# A nanobody against an SseB N-terminal domain protein

The starting design is a nanobody (VHH) that sits across a helix, a loop and neighbouring strands of an SseB N-terminal domain-containing protein from Pseudonocardiaceae. All structures and binding effects here are computed, not measured.

Target sequence: MAYVPATVVAEDVAFELRRTAEGGLALPAYSTLDDLVRCCGPRQRWVSVRTEGVAECARACGADVVLWDVALPEEAFR

Starting nanobody: QVQLQESGGGLVQAGGSLRLSCAVSGSSFKVDIMGWYRQAPGKQREFVASITSGGSAYYRDSVKGRFTISRDNAKNTVYLQMNSLKPEDTAVYYCNAALTSDAPISLPEEYWGQGTQVTVSS

Predicted complex (target, then binder):
Amino acid sequence: MAYVPATVVAEDVAFELRRTAEGGLALPAYSTLDDLVRCCGPRQRWVSVRTEGVAECARACGADVVLWDVALPEEAFR
Amino acid sequence: QVQLQESGGGLVQAGGSLRLSCAVSGSSFKVDIMGWYRQAPGKQREFVASITSGGSAYYRDSVKGRFTISRDNAKNTVYLQMNSLKPEDTAVYYCNAALTSDAPISLPEEYWGQGTQVTVSS
Repeated sequence: MAYVPATVVAEDVAFELRRTAEGGLALPAYSTLDDLVRCCGPRQRWVSVRTEGVAECARACGADVVLWDVALPEEAFR
Repeated sequence: QVQLQESGGGLVQAGGSLRLSCAVSGSSFKVDIMGWYRQAPGKQREFVASITSGGSAYYRDSVKGRFTISRDNAKNTVYLQMNSLKPEDTAVYYCNAALTSDAPISLPEEYWGQGTQVTVSS
């Protein structure tokens, strides 16, 4: 399973995309829930997806790349 | 019918210890994250500690080294061992749990306990 940061917008689940240094969009994904909490803080909301399905999630939401296990700066924690 | 039941609060002298417990009942779903928040009178509720089903623990800085969170996955129970208590730890402590949804691409369901009072006197 992969853990993907998400929130609710207008009663729908929305992936929390990040800008890359090149100006594109990234879908963050985490190999374990432990990694997600460590990298994004204990209040980060998420959805679980099959690891092999993460690339399809990225394409569906318009992300250019998947970034695995990338830590957020603490000021970005929820 | 998911319910969170806290216990273990009370009155204790500064420097003392308490152990809080919180059991999740009424669900067959996996409890992904359990944790503790606290709220003192006139203040906003603040994060204290959390622990994932995988055992990864996170603490607010002011309690690191004094508080230890643990869980028993078989019992869906989280514990907070509170050592070296200070008057500023006085608050109502709330248990929090995030439960796995079995719906595809959905957020876990979040639940709160009713709170247990911890009072630390000097």

Numbering runs sequentially along each chain. In CDR1, the binder's Asp32 and Ile33 rest against target Leu33 and Trp46. In CDR2, Thr52 and Ser56 meet the target helix around Asp34, while Tyr58 joins framework Phe47 on target Pro42. CDR3 reaches the strands, with Ile105 on target Val47, Leu107 on target Ala6, Val8 and Arg45, and Pro108 on target Trp46.

Each mutant is made from and compared with the reference, the best design so far.

## S56M and P108R

This mutant is expected to be a weaker binder than the starting design. Binder Ser56 and Pro108 lie against target Asp34 and Trp46, respectively, and with longer side chains at both sites no reliable pose emerges. Neither mutation can be blamed individually.

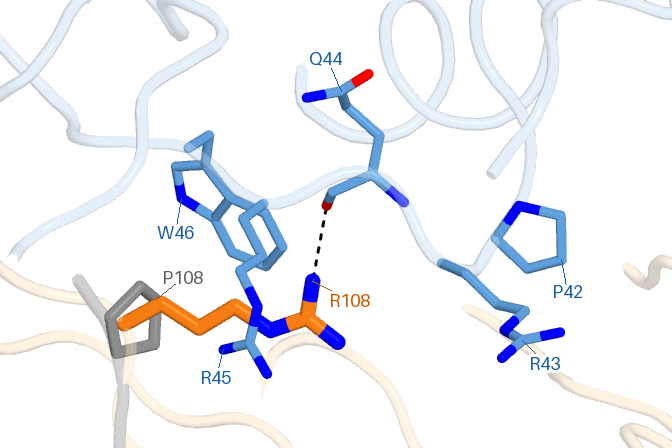
P108R near target Arg45 and Trp46, with the old side chain in gray, the new one in orange and target residues in blue. Here and below, any dashes link polar atoms that lie close in one sampled model; the text goes by what most predictions agree on, which may be fewer bonds.

## D32Y and P108S

The pair D32Y and P108S also gives what is expected to be a weaker binder. Both replaced residues touch target Trp46, and binder Asp32 touches target Leu33 too. The mutant's placement is uncertain, so its contacts cannot explain the loss.

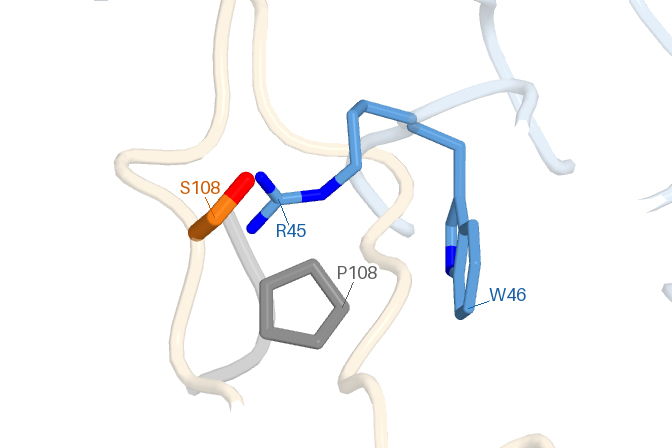
P108S beside target Arg45 and Trp46, with the mutant overlaid on the reference pose.

## Y58E and P108L

Weaker binding is predicted for Y58E with P108L. The mutations remove the binder rings that rest on target Pro42 and Trp46. Again there is no trustworthy pose, and the starting design remains the reference.

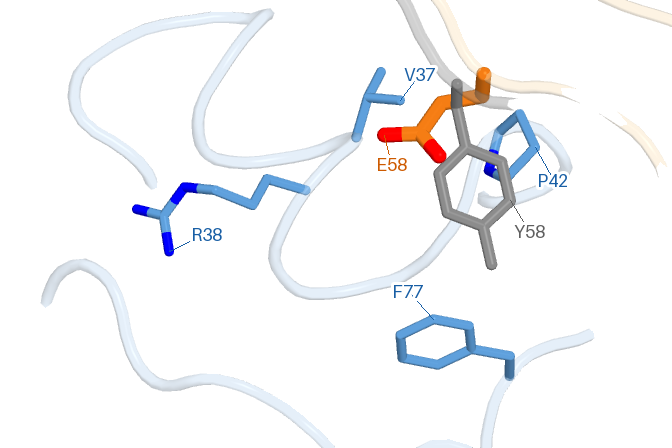
Y58E with target Val37, Arg38, Pro42 and Phe77.

## A98L and I105V

With these CDR3 mutations, the nanobody is expected to be a much stronger binder. Its Ala98 only grazes target Trp46, whereas Leu98 packs against both Arg45 and Trp46. Binder Val105 withdraws somewhat from target Val47, brushing it and Val13. Better filling beside the tryptophan is a plausible cause, although the mutations are not separated. Both enter the new reference.

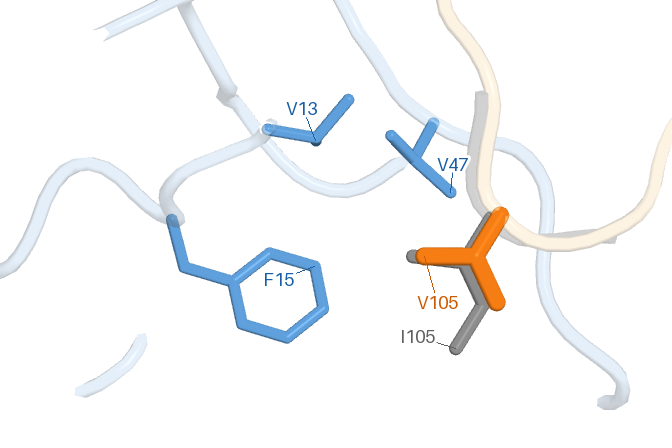
I105V with target Val13, Phe15 and Val47.

## S106A

S106A is expected to bind about as well as the reference. Serine and alanine alike only skim target Val13, Trp46 and Val47, suggesting that the hydroxyl adds little. Binder Tyr37 loses its contact with target Arg43, and the mutation is not kept.

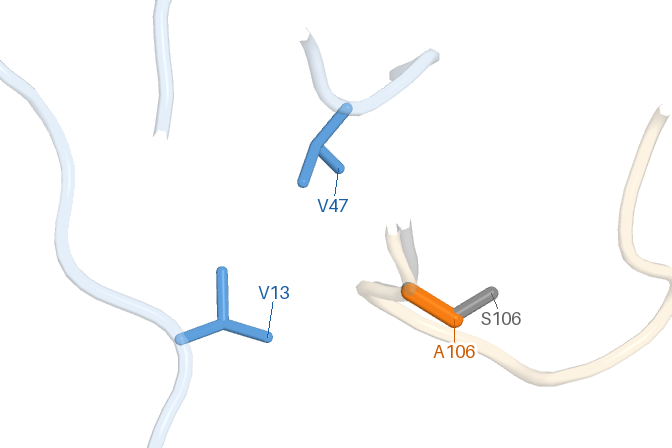
S106A next to target Val13 and Val47.

## E110W

The E110W mutant is expected to be a much weaker binder. Binder Glu110 forms a salt bridge with target Arg45, while tryptophan finds no lasting partner. The pose shifts, and binder Ile33, Thr52 and Leu98 each lose some packing. The charge pair may help hold this reference in position.

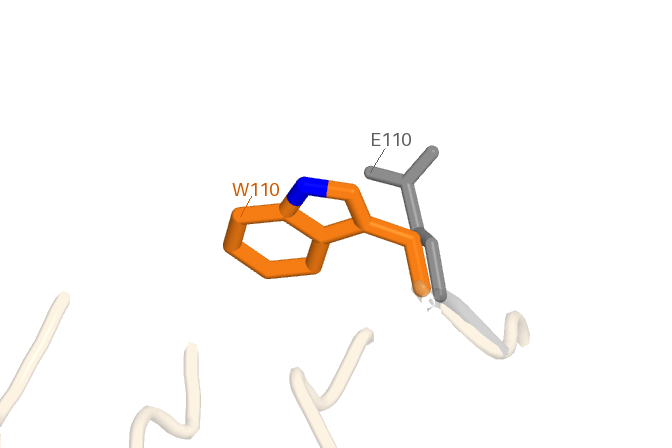
E110W, with the earlier binder overlaid on the new pose and no target residue near enough to draw.

## S28I, S56L and P108S

Together, these mutations are expected to make a stronger binder. Binder position 28 has no steady target contact before or after. Leu56 trades serine's hydrogen bond to target Asp34 for packing on Asp34 and Val37.

Binder Ser108 still lies against target Trp46, but now also hydrogen-bonds to Arg45 and to the Trp46 backbone. Unlike proline, serine has a backbone NH and a hydroxyl to offer the strand. Binder Thr100 gains contact with target Trp46, while Glu110 loses its salt bridge.

All three mutations pass into the reference, and none can take sole credit. P108S appeared earlier in a weaker mutant, so its companions or background evidently matter.

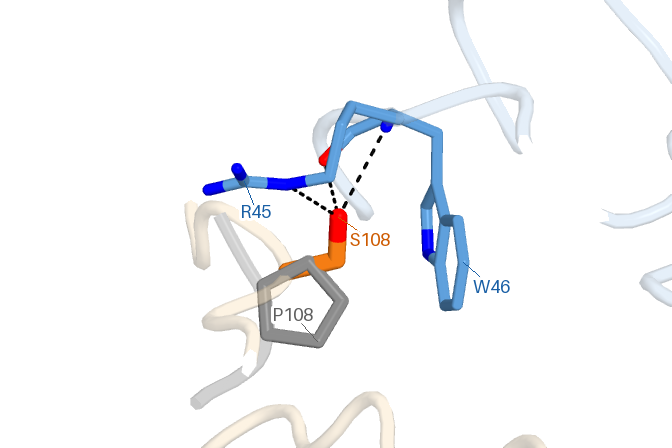
P108S alongside target Arg45 and Trp46.

## L107I

No real change in binding is predicted for L107I. Binder Leu107 covers target Val13 and Val47, and isoleucine also reaches Ala6, Thr7, Val8 and Arg45. Either hydrophobic shape seems to suit this largely nonpolar patch, and a wider footprint need not mean a gain. Leucine stays.

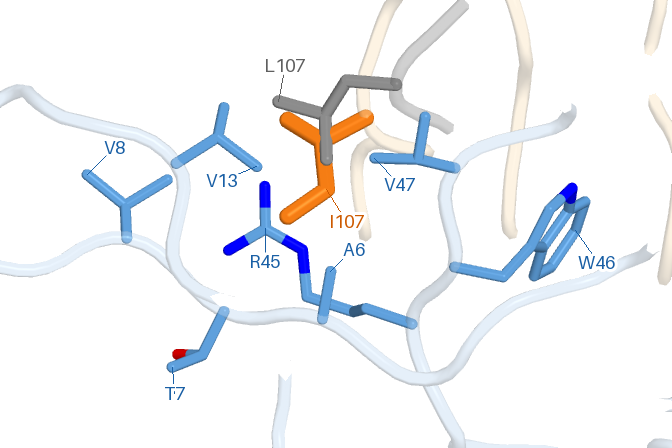
L107I among target Ala6, Thr7, Val8, Val13, Arg45, Trp46 and Val47.

## L98T and S108E

A much weaker binder is expected from L98T with S108E. The shorter binder Thr98 leaves target Arg45 and hardly reaches Trp46. Binder Glu108 gains a salt bridge to target Arg45 and keeps the backbone pairing with Trp46, but loses serine's other hydrogen bonds. The new charge pair apparently cannot offset the combined losses.

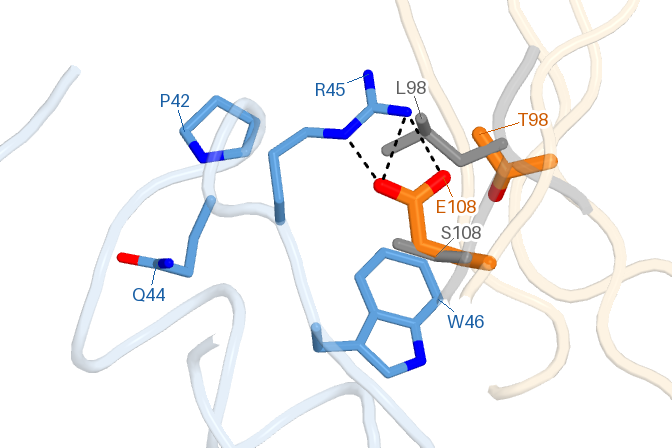
S108E and L98T with target Pro42, Gln44, Arg45 and Trp46.

## D32N

D32N is expected to weaken binding. Binder Asp32 touches target Leu33 and Trp46, but the similarly sized, neutral asparagine keeps only Trp46. Lost packing may contribute, though gains elsewhere, including a salt bridge from binder Glu109 to target Arg45, leave the cause unclear.

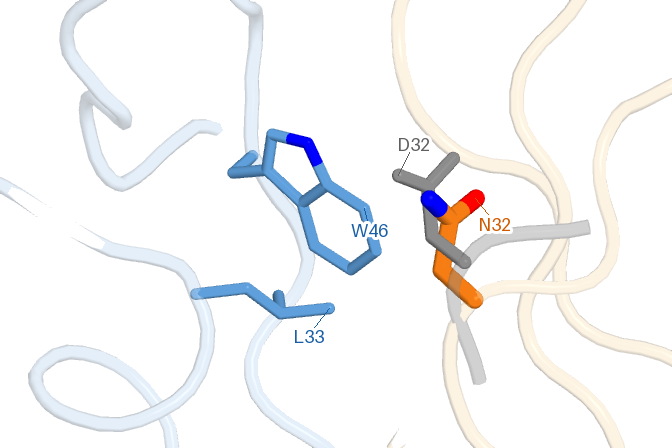
D32N beside target Leu33 and Trp46.

## S108N

With S108N, the design is expected to be a weaker binder. Asparagine preserves serine's hydrogen bonding to target Arg45 and Trp46. However, binder Thr100 loses target Trp46, and binder Leu107 gives up target Val47 as Val105 takes it over. The larger side chain may unsettle the surrounding loop.

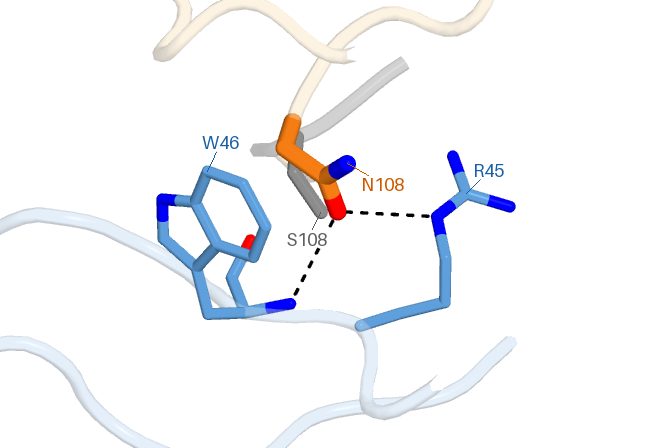
S108N against target Arg45 and Trp46.

## S53N and L98G

This double mutant is expected to be a weaker binder. Binder position 53 only brushes target Leu33 with either side chain. Gly98 gives up leucine's packing on target Arg45 and Trp46, and binder Asp32 and Ile33 slip off target Leu33. The missing leucine is the likelier cause, but it is not isolated.

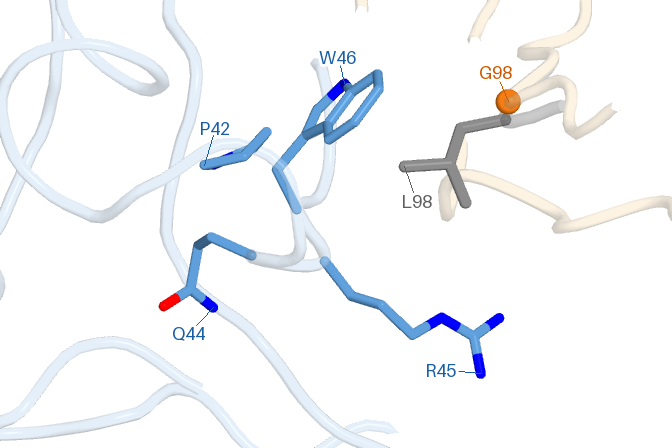
L98G with target Pro42, Gln44, Arg45 and Trp46.

## T52F

Predicted binding drops sharply with T52F. Binder Thr52 fits against target Leu33 and Val37 and hydrogen-bonds to Asp34. Phenylalanine cannot make that bond and is probably too large for this spot on the helix. No dependable pose is found to confirm this.

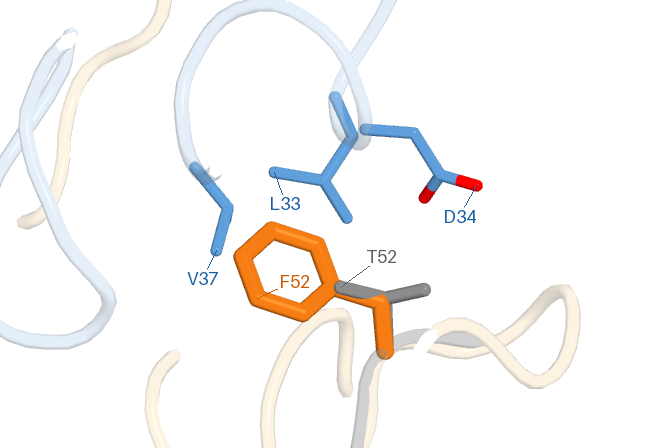
T52F near target Leu33, Asp34 and Val37, with the mutant overlaid on the reference pose.

## S106I and E109R

Combining S106I and E109R is expected to give a much weaker binder. In the reference, binder Ser106 pairs backbone to backbone with target Ser48, and binder Glu109 lies just within reach of target Arg45. Bulk at the first site or charge repulsion at the second could be responsible, but the mutant's pose is too uncertain to tell.

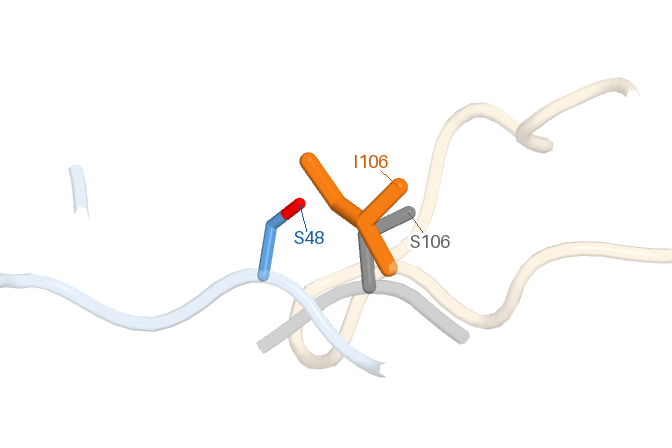
S106I next to target Ser48.

## T100V

The T100V mutant is expected to be a weaker binder. Both side chains pack on target Trp46, and binder Tyr58 even gains contacts with target Val37 and Arg38. Valine swaps a hydroxyl for a methyl, so polarity may matter, but the contacts do not explain the result.

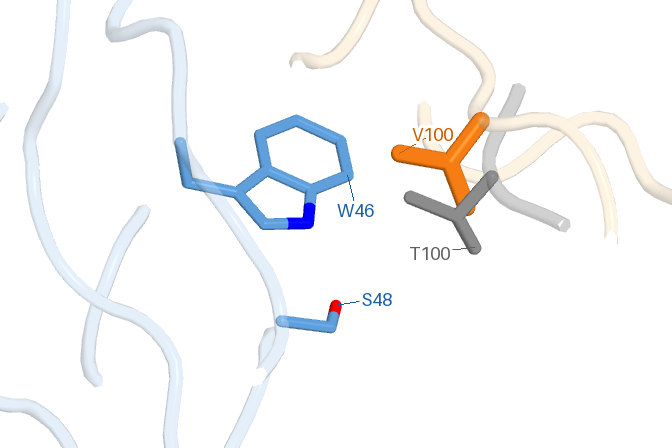
T100V with target Trp46 and Ser48.

## I33L

I33L is expected to produce a weaker binder. Binder Ile33 lies on target Leu33 and Trp46, whereas leucine touches target Val37 instead. As the two are isomers, the difference probably comes from shape, with isoleucine's branch near the backbone fitting better.

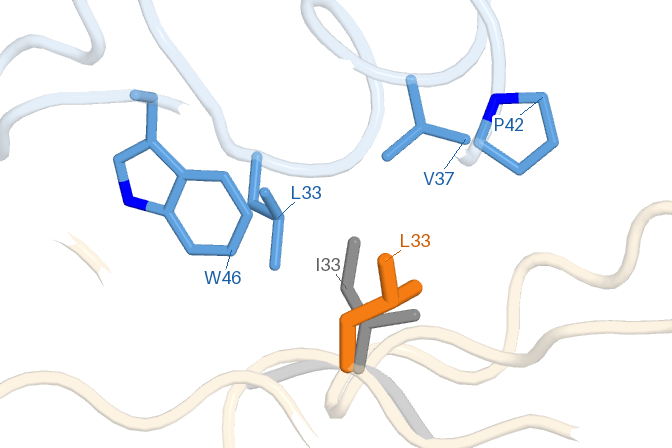
I33L among target Leu33, Val37, Pro42 and Trp46.

## S108F

For S108F, the expectation is a much weaker binder. Phenylalanine packs on target Arg45 and Trp46 but loses all of serine's hydrogen bonds, including the backbone pairing. New contacts from binder Pro104 to target Arg50 do not make up for it. Taken with S108N, this suggests that the site favors a side chain both small and polar.

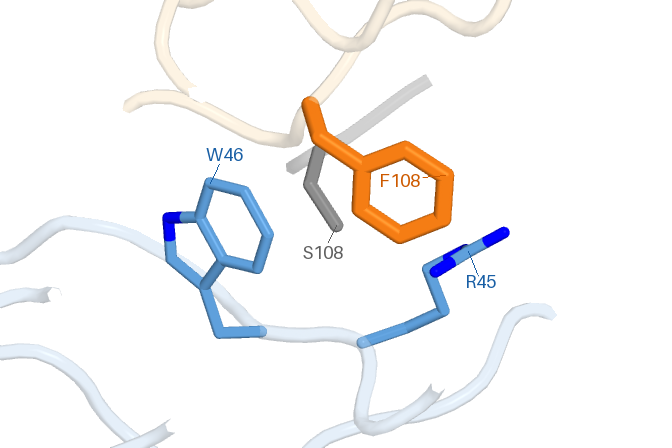
S108F against target Arg45 and Trp46.

## Y58D

The Y58D mutant is expected to be a stronger binder. Binder Tyr58 rests on target Pro42, yet aspartate makes no steady target contact. The gains appear in CDR3, where Leu107 reaches target Thr7 and Glu109 forms a salt bridge with target Arg45.

Removing the ring may let the binder settle better, or the negative charge may suit an arginine-rich surface. The earlier Y58E came with P108L on another background, so it does not test either idea. Asp58 joins the reference.

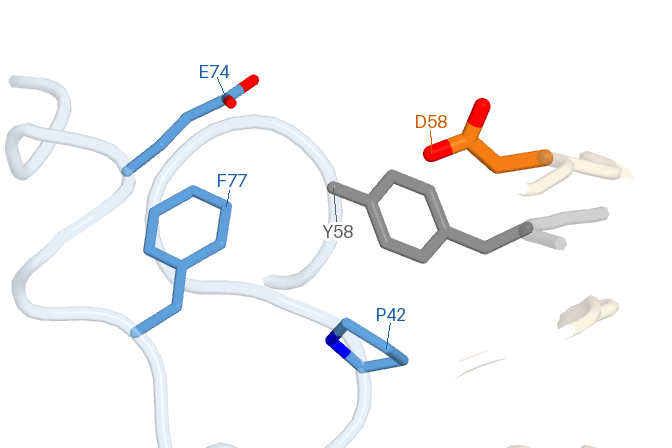
Y58D with target Pro42, Glu74 and Phe77.

## I33L and L107N

Pairing I33L with L107N is expected to yield a weaker binder. In this reference, binder Ile33 packs on target Leu33, Val37, Pro42 and Trp46, and leucine keeps only glancing contacts. Binder Asn107 retains just target Val13 from the broad patch that Leu107 covers. A polar amide probably suits that surface poorly, although I33L was already unfavorable alone.

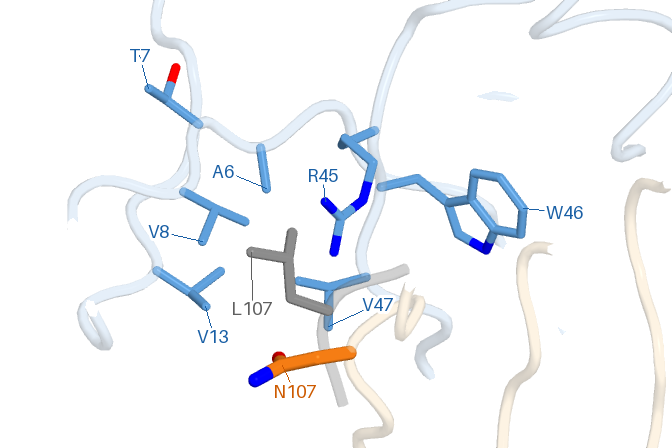
L107N among target Ala6, Thr7, Val8, Val13, Arg45, Trp46 and Val47.

## The final design

The best design is the Y58D mutant, carrying S28I, S56L, Y58D, A98L, I105V and P108S. It has a confidently modelled interface and is expected to be a much stronger binder than the starting nanobody.

Final sequence: QVQLQESGGGLVQAGGSLRLSCAVSGSIFKVDIMGWYRQAPGKQREFVASITSGGLADYRDSVKGRFTISRDNAKNTVYLQMNSLKPEDTAVYYCNALLTSDAPVSLSEEYWGQGTQVTVSS

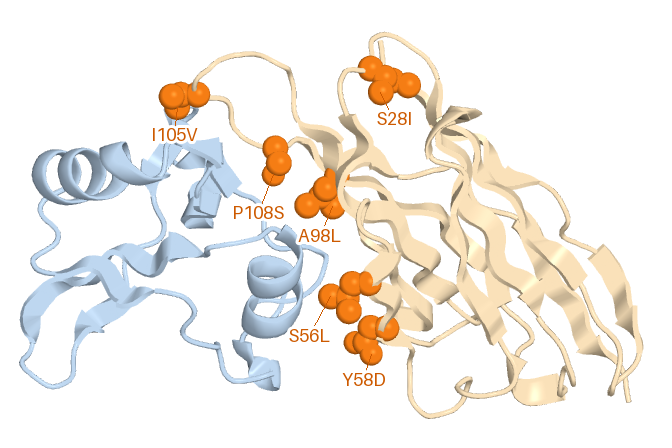
The final complex, with the target in pale blue, the binder in pale orange and side chains that differ from the start as orange spheres.

## What this target wants from a binder

The predictions favor an interface centred on target Trp46, surrounded by binder Asp32, Ile33, Leu98, Thr100 and Ser108. Position 108 does best with a small polar residue that hydrogen-bonds along target Arg45 and Trp46. Position 98 appears to need leucine's reach, and position 107 takes leucine or isoleucine against the strands.

At the target helix, the predictions favor binder Thr52 bonding to Asp34, with Leu56 accommodated alongside. Aspartate is preferred to tyrosine at binder position 58. Binder Glu109 and Glu110 pair with target Arg45 and Arg43, respectively, and framework Tyr37, Phe47 and Trp112 cover the target's Pro42–Arg43 loop.

The predictions argue against large aromatics at binder positions 52, 108 and 110 and, less conclusively, against shrinking 98, making 107 polar or reversing the charge at 109. Even the conservative mutations D32N, I33L and T100V are expected to weaken binding.